User: The target is a DUF4258 domain-containing protein from Xanthobacter autotrophicus, possibly just one domain of it. The binder is a nanobody, numbered sequentially rather than by an antibody scheme.

Target: MTKGPVRLSRHAEVAAREREIERDWIERGIVAPDWEAADDGDPSLRRVYVAVPERGGRILRVVYREDELGVFVVTVFLDRGARRP

Starting nanobody: QVQLVESGGGLVQAGDSLRVSCAGSGFTFSDYAMGWFRQAPGKEREFVASIYDDGTAFYADSVRGRFTISRDNAESMMYLQMNSLKPEDTAVYYCAAGLLEPSGGGYNTKVNYWGQGTQVTVSS

In silico complex, binder last:
Amino acid sequence: MTKGPVRLSRHAEVAAREREIERDWIERGIVAPDWEAADDGDPSLRRVYVAVPERGGRILRVVYREDELGVFVVTVFLDRGARRP
Amino acid sequence: QVQLVESGGGLVQAGDSLRVSCAGSGFTFSDYAMGWFRQAPGKEREFVASIYDDGTAFYADSVRGRFTISRDNAESMMYLQMNSLKPEDTAVYYCAAGLLEPSGGGYNTKVNYWGQGTQVTVSS
């Protein structure tokens, strides 16, 4: 990972804990996403999706921005409705 | 113990602006994603806007470009500036705190605390 440190918002920390999402999966989605969603009104945000083989191929969505410190993760989901466009 | 109190609702004309506020107490405000939901007569409660601890905001398509959500963590306040109001915006507006989904009040959203609501009425 060469984008600088990955930091999670307090919301993302709670969401990851409650959904049992590993830090490694989040970093995988940031570095090598399976796809990225189109912008929905905030161009500073990246919305990426990655399949998680550890969870039966379920799709992890990571919402993050890049800033002067590195990557800041706003929130994460194991997204039930997501599918490749 | 935990309280969310909305204020600033009222009766306005179409095209007017209105600002509603939410005051939080009994918890650490910055620990939560905050949001506004609304419920019109005869309709289900729907997502309006959310704002995360870092200030990142999301909006329902029906309000994007007209409404602006903001928060002041030091004062434990959240605001919704509503511009270019339409009769369709008439509803009770609720403050919420919790694990909020960015793209709306989807199935991944969990609201820990709700306010009592404030009425916004937009006449034509």
């Amino acid at each position: 990972m060469t984008k600088g440190p990955v930091r999670l918002s307090r919301h993302a920390e709670v969401a990851a804990r409650e959904r049992e999402i590993e830090r490694d999966w989040i970093e995988r989605g940031i570095v090598a996403p399976d796809w990225e969603a189109a912008d929905d009104g905030d161009p500073s945000l990246r919305r990426v999706y990655v399949a998680v083989p550890e969870r039966g191929g379920r799709i992890l969505r990571v919402v993050y921005r890049e800033d002067e410190l590195g990557v800041f993760v706003v929130t994460v989901f194991l997204d039930r409705g997501a599918r490749r466009p | 113990q935990v309280q969310l109190v909305e204020s600033g609702g009222g009766l306005v004309q179409a095209g007017d602006s209105l600002r509603v506020s939410c005051a939080g107490s009994g918890f650490t405000f910055s620990d939560y994603a905050m949001g506004w939901f609304r419920q019109a007569p005869g309709k289900e409660r729907e997502f309006v806007a959310s704002i995360y601890d870092d200030g990142t905001a999301f909006y329902a398509d029906s309000v994007r470009g007209r409404f602006t959500i903001s928060r002041d963590n030091a004062e434990s306040m959240m605001y919704l500036q509503m511009n270019s109001l339409k009769p369709e915006d008439t509803a009770v507006y609720y403050c919420a705190a919790g694990l909020l989904e960015p793209s709306g009040g989807g199935y991944n959203t969990k609201v820990n605390y709700w306010g009592q609501g404030t009425q916004v009425t937009v006449s034509s």

What is the site like?

Reply: It is rich in arginine. Target R10, H11, V14, E18 and R19 lie in helices; R47, R61, R65, F72, V74, T75 and F77 in strands; D39, L45 and R80 in loops. The nanobody's CDR1 meets R10, CDR2 reaches toward V74 and R65, and CDR3 runs from H11 to R80. Every structure and binding effect here is computed, and none is measured. Substituted positions always belong to the binder, their contact partners to the target.

User: Candidate one is L100→F + N108→D + T109→D + N112→A, in CDR3. L100 and N108 make backbone hydrogen bonds with target H11 and R19 respectively, and N108 rests on F77; the others have no steady partner. How does it stack up against the start?

Reply: Roughly level in predicted binding, so the start remains the current lead. F100 grazes H11 and F77, and the other three make no lasting contact. The contacts don't explain why these losses cost so little.

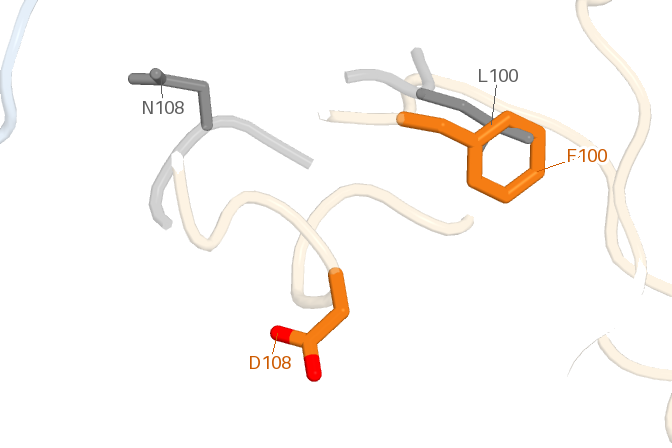
N108→D and L100→F, old binder overlaid on the new pose, with no target residue near enough to draw; close-ups show old side chains gray, new ones orange and target residues blue. Dashes in these pictures mark polar contacts in a single prediction; some don't hold up in repeat predictions, and the text doesn't count them.

User: In D31→P + D54→E, CDR1's D31 forms a salt bridge with target R10, while CDR2's D54 bridges to R65 and touches F72. Is that a downgrade?

Reply: No, a large predicted upgrade, and it becomes the current lead. P31 packs against V14 and makes a backbone hydrogen bond with H11; E54 covers F72 and V74. Both salt bridges go, so a rigid proline and a longer side chain may offer a fit worth more than those charge pairs.

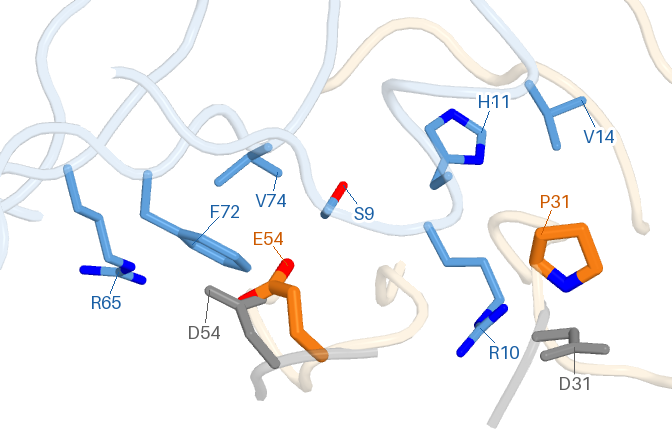
D54→E and D31→P beside target R10, H11, V14, R65, F72 and V74.

User: Take A57→K + F58→K + G105→D + N108→D. F58 lies on target L45, N108 now touches R19, F77, D79 and R80, and the other two lack partners. Gain or loss?

Reply: A predicted gain, and all four carry forward. K58 pairs with D39, despite nearby R47, and D108 with R80; K57 and D105 stay free. Binder E54 and E101 also gain bridges to R65 and R19. Better charge matching is plausible, though no single substitution can take credit.

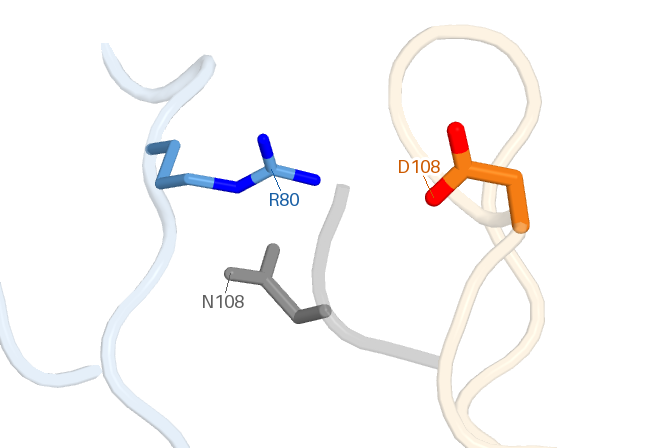
N108→D beside target R80, old binder overlaid on the new pose.

User: P31 sits against target R10, H11 and V14, and Y32 brushes H11. Does P31→S + Y32→F undermine the current lead?

Reply: Yes, severely, by prediction. S31 only grazes R10, and F32 engages nothing. Losing proline's packing and stiffness is a likely cause.

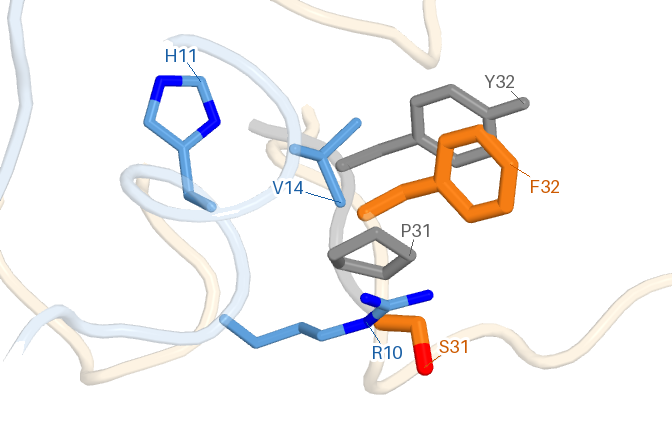
P31→S and Y32→F near target R10, H11 and V14.

User: CDR2's Y52 packs against target H11, V74 and T75; E54 touches R65, F72 and V74. With Y52→W + E54→I, does the binder hold on differently?

Reply: Yes, its predicted hold is far weaker. No reliable pose emerges, so I can only suggest that tryptophan crowds the site or that glutamate's reach is missed.

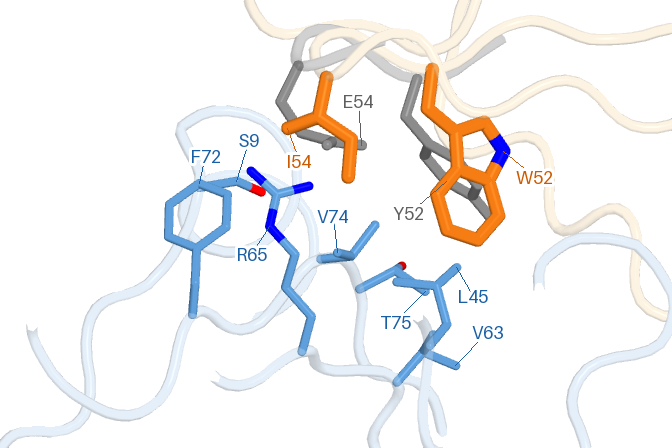
E54→I and Y52→W near target R65, F72, V74 and T75.

User: D53 hydrogen-bonds to the backbone of target R10 and H11, while P102 has no steady contact. Which binds tighter, D53→H + P102→Q or the current lead?

Reply: The current lead, by a wide computed margin. The candidate's placement is uncertain. A small carboxylate suits backbone amides, and histidine may not reproduce that fit.

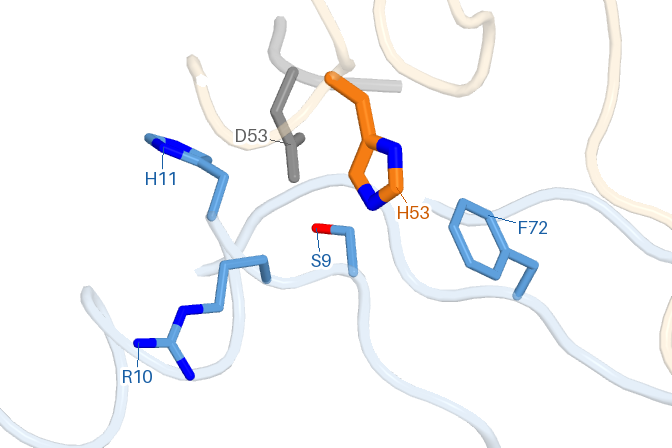
D53→H near target S9, R10, H11 and F72.

User: P31→D + E54→D restores two starting residues, replacing proline at target R10, H11 and V14 and glutamate at R65, F72 and V74. How does it compare?

Reply: Far behind in the predictions. D31 recovers its R10 salt bridge but lacks the H11 and V14 contacts, and D54 reaches only F72. That agrees with the forward change: fit seems to outweigh this bridge.

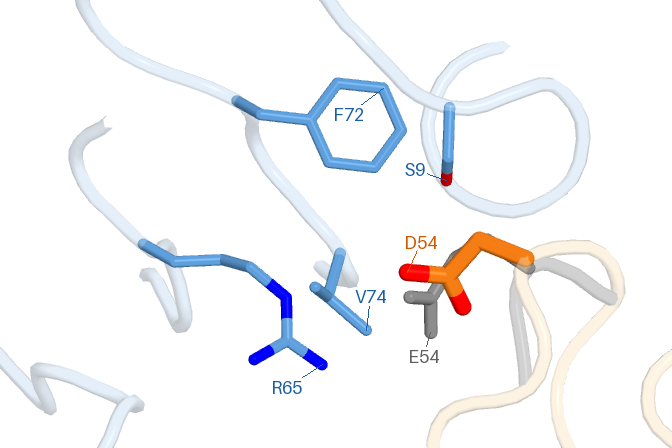
E54→D beside target R65, F72 and V74.

User: Consider Y52→F + E101→G. Y52 touches target H11, V74 and T75. CDR3's E101 hydrogen-bonds to H11 and T75, bridges to R19 and lies on F77. A downgrade?

Reply: Yes, a steep predicted one. F52 keeps H11 and V74 but loses T75, and G101 contacts nothing. Removing glutamate's network probably matters, though tyrosine's hydroxyl goes too.

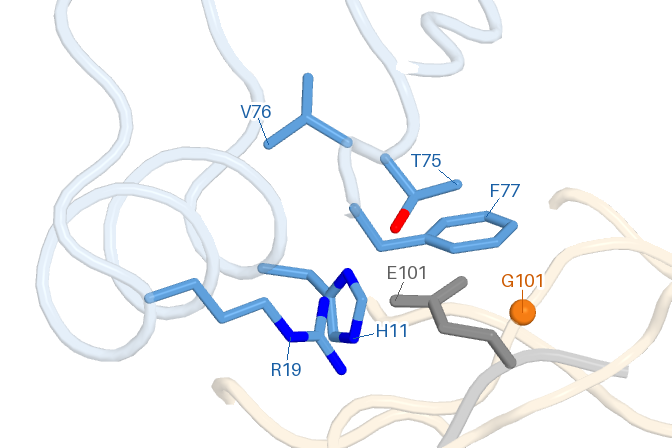
E101→G near target H11, R19, T75 and F77.

User: E54→D + E101→D shortens the acids at target R65, F72 and V74 and at H11, R19, T75 and F77. Gain or loss?

Reply: A large modelled loss. D54 keeps only F72, and D101 pairs with R61 instead of its former partners. Charge is unchanged, which points to side-chain length.

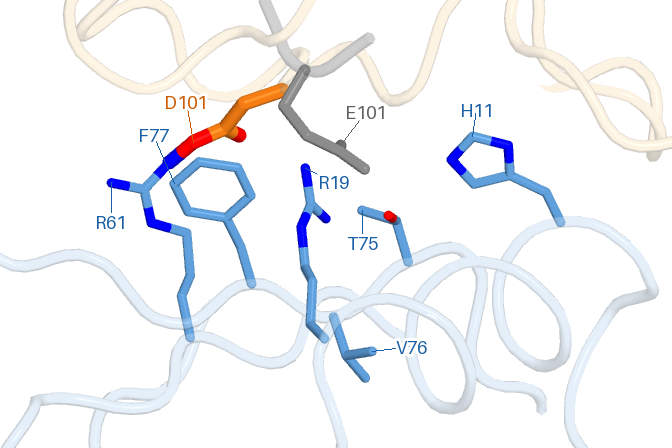
E101→D among target H11, R19, R61, T75 and F77.

User: D53→L + E101→Q replaces the acids at the target's R10–H11 backbone and at H11, R19, T75 and F77. Does it undermine the current lead?

Reply: Yes, predicted binding falls sharply, with no trustworthy pose. Leucine's side chain cannot accept hydrogen bonds and glutamine cannot form a salt bridge; either could be responsible.

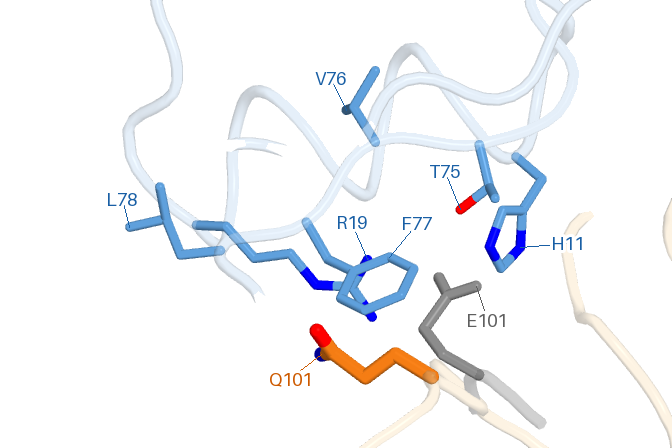
E101→Q near target H11, R19, T75 and F77, overlaid on the earlier design's pose.

User: K58 pairs with target D39. CDR3's L99 packs against H11, V14, A15 and E18, with a backbone bond to R19. Does K58→S + L99→F change the hold?

Reply: Yes, it loosens in the predictions. S58 has no partner, while F99 still lies along the helix, now without E18 or the R19 hydrogen bond. The missing D39 bridge may contribute.

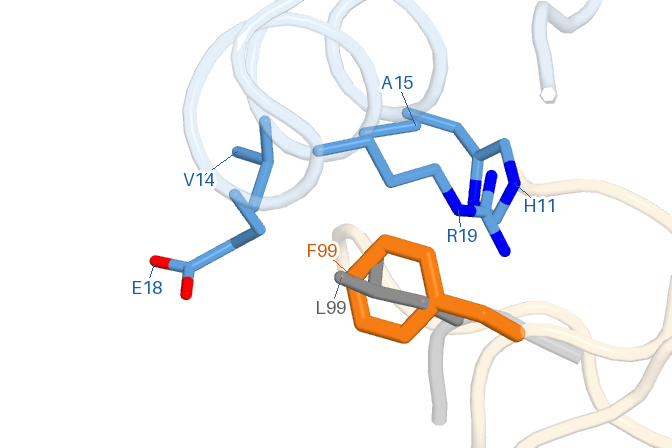
L99→F beside target H11, V14, A15, E18 and R19.

User: Y52→H + L99→Q changes the residues packed at target H11, V74 and T75 and along the V14 helix. Which binds tighter, this or the current lead?

Reply: The current lead is expected to, by far. The candidate settles into no dependable pose, perhaps because both replacements are more polar at packing positions.

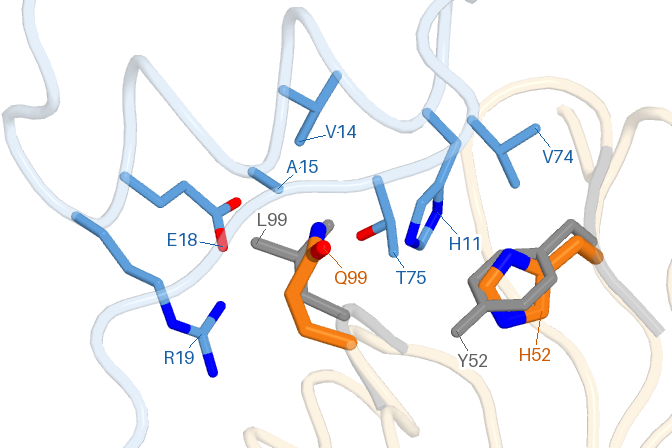
L99→Q and Y52→H near target H11, V14, E18, V74 and T75.

User: Now S30→D + P31→D + K58→F + E101→D. S30 grazes target R10, P31 meets R10, H11 and V14, K58 pairs with D39, and E101 spans H11, R19, T75 and F77. Where does it stand?

Reply: Far behind, as computed. D30 and D31 engage R10, F58 returns to L45, and D101 keeps R19 and F77. The hydrogen bonds to H11 and T75 disappear, and extra acid near R10 seemingly cannot compensate.

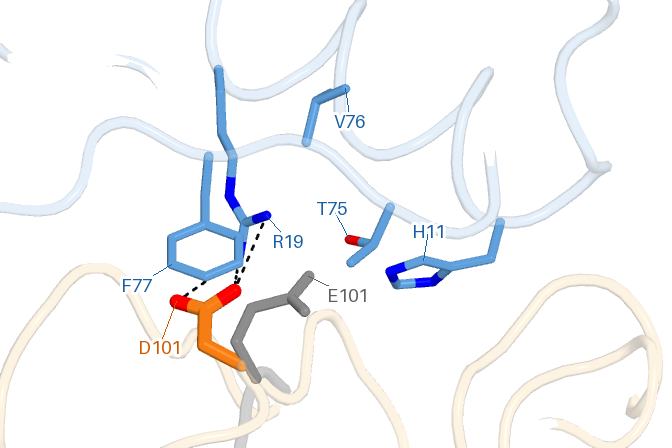
E101→D near target H11, R19, T75 and F77.

User: S30 and G106 only brush target R10 and R80, respectively. Is S30→R + G106→L a downgrade?

Reply: Yes, a large predicted one. The binder adopts another pose, with R30 on H11 and L106 unengaged. Arginine may be repelled near R10, or the loop may need glycine's flexibility.

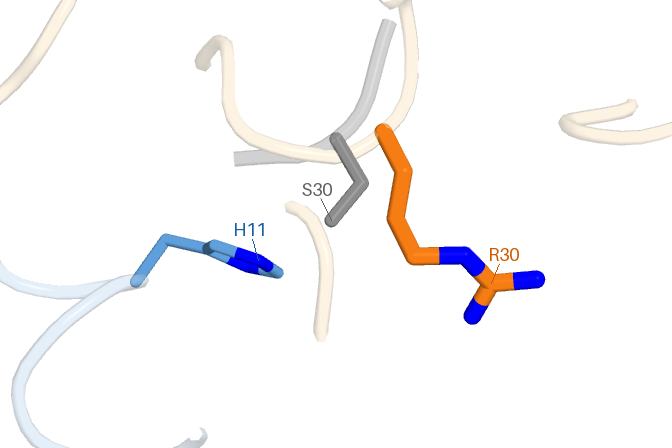
S30→R beside target H11, old binder overlaid on the new pose.

User: For P31→L + A33→L, P31 contacts target R10, H11 and V14, and A33 skims H11. Gain or loss?

Reply: A heavy predicted loss, without a convincing pose. Two leucines may overfill the space around H11, and proline's rigidity is gone again.

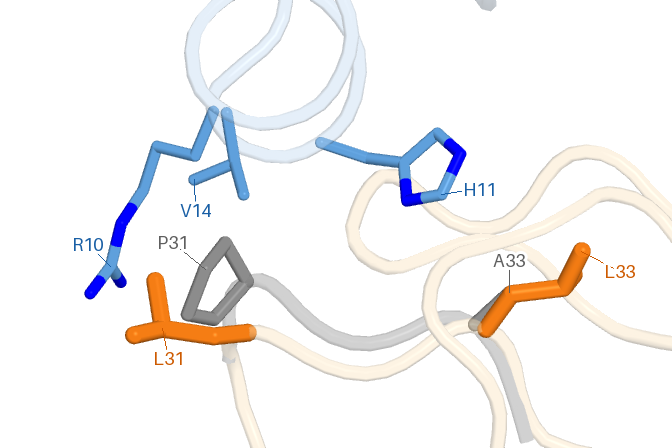
P31→L and A33→L near target R10, H11 and V14.

User: In S30→L + Y52→P + L99→F + E101→G, S30 grazes target R10, and the other three surround H11, also reaching V74, V14 and R19 respectively. Does it undermine the current lead?

Reply: Yes, greatly, according to the predictions. Placement is unreliable, plausibly because both the tyrosine ring and the glutamate network are removed.

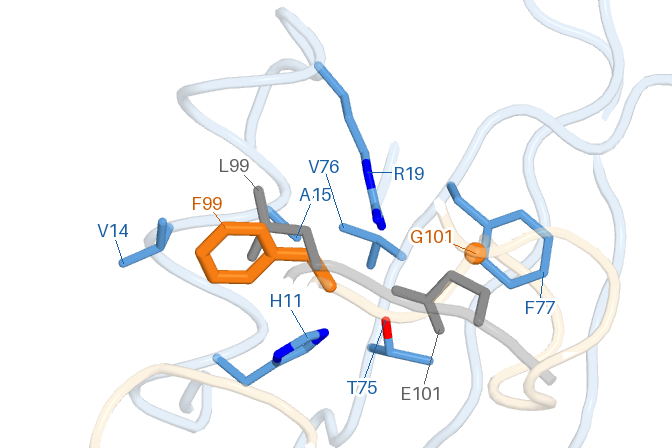
L99→F and E101→G near target H11, V14, R19 and T75, overlaid on the earlier design's pose.

User: CDR3's L100 and S103 lightly touch target H11 and R61, respectively. Does L100→F + S103→D change the hold?

Reply: Yes, the predicted hold improves, making this the current lead. D103 bridges to R47 and makes a backbone hydrogen bond with R61, although it sits near acidic D39. Binder D105 now engages R80, while L99 loses H11 and A15. F100 only skims H11 and R19, so the new acid looks the likelier contributor, though it isn't tested alone.

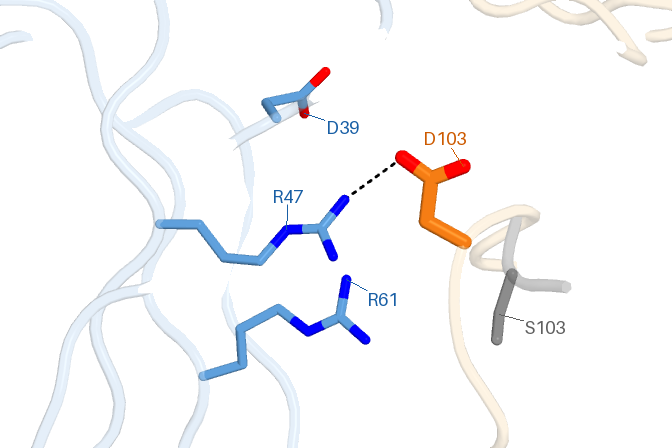
S103→D among target D39, R47 and R61.

User: S30 grazes target R10, and G98 grazes H11. Which binds tighter, S30→T + G98→Y or the current lead?

Reply: The current lead, with a large predicted advantage. Both new residues still make only glancing contact, but binder L99 loses E18 and its R19 bond, and E54 loses V74. Tyrosine's bulk may displace the loops.

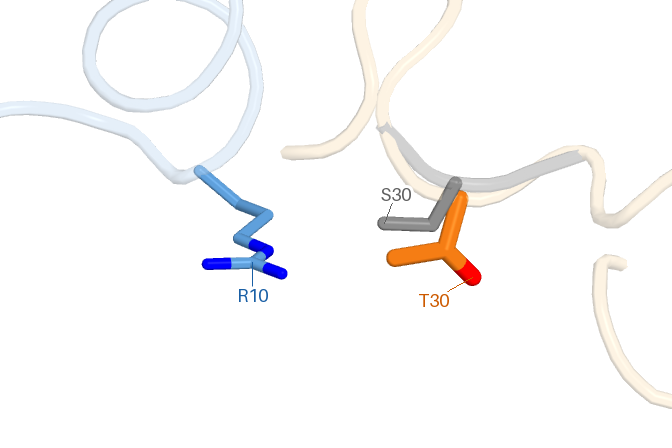
S30→T beside target R10.

User: With D53→N + E101→W, D53 again starts at the target's R10–H11 backbone, and E101 at H11, R19, T75 and F77. How does it stack up?

Reply: Far behind in predicted binding, with no credible pose. Asparagine keeps aspartate's size without its charge, while tryptophan adds bulk and drops the R19 charge pair. Their effects cannot be separated.

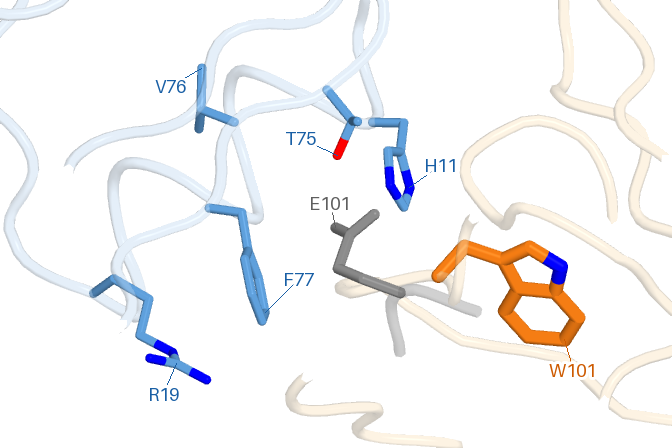
E101→W near target H11, R19, T75 and F77.

User: Which design is best overall, and what does this target want?

Reply: The best carries D31→P + D54→E + A57→K + F58→K + L100→F + S103→D + G105→D + N108→D. It is predicted to bind far better than the start, with a confidently modelled interface.

Final nanobody: QVQLVESGGGLVQAGDSLRVSCAGSGFTFSPYAMGWFRQAPGKEREFVASIYDEGTKKYADSVRGRFTISRDNAESMMYLQMNSLKPEDTAVYYCAAGLFEPDGDGYDTKVNYWGQGTQVTVSS

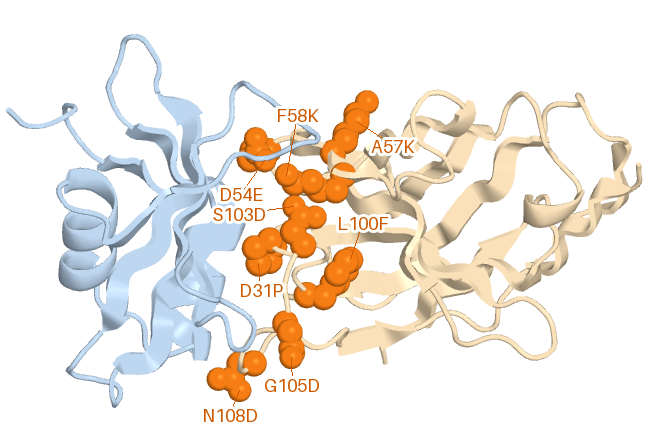
The final complex, target pale blue and binder pale orange, with side chains that differ from the start as orange spheres.

The predictions favor a close fit around target H11: binder proline at 31, tyrosine at 52, aspartate at 53 for the target backbone, and glutamate at 101, long enough to join H11, T75 and R19. Beside these, they favor glutamate at 54 over F72 and V74, and leucine at 99 against V14 and E18. Farther out, they favor matched charges, with binder K58 at target D39, D103 at R47 and D105 at R80.

They disfavor shortening either glutamate, removing the charge at 53 or 101, replacing P31 or Y52, and adding bulk at 33, 98 or 106. Every candidate changes several residues, so these preferences for individual positions remain inferences.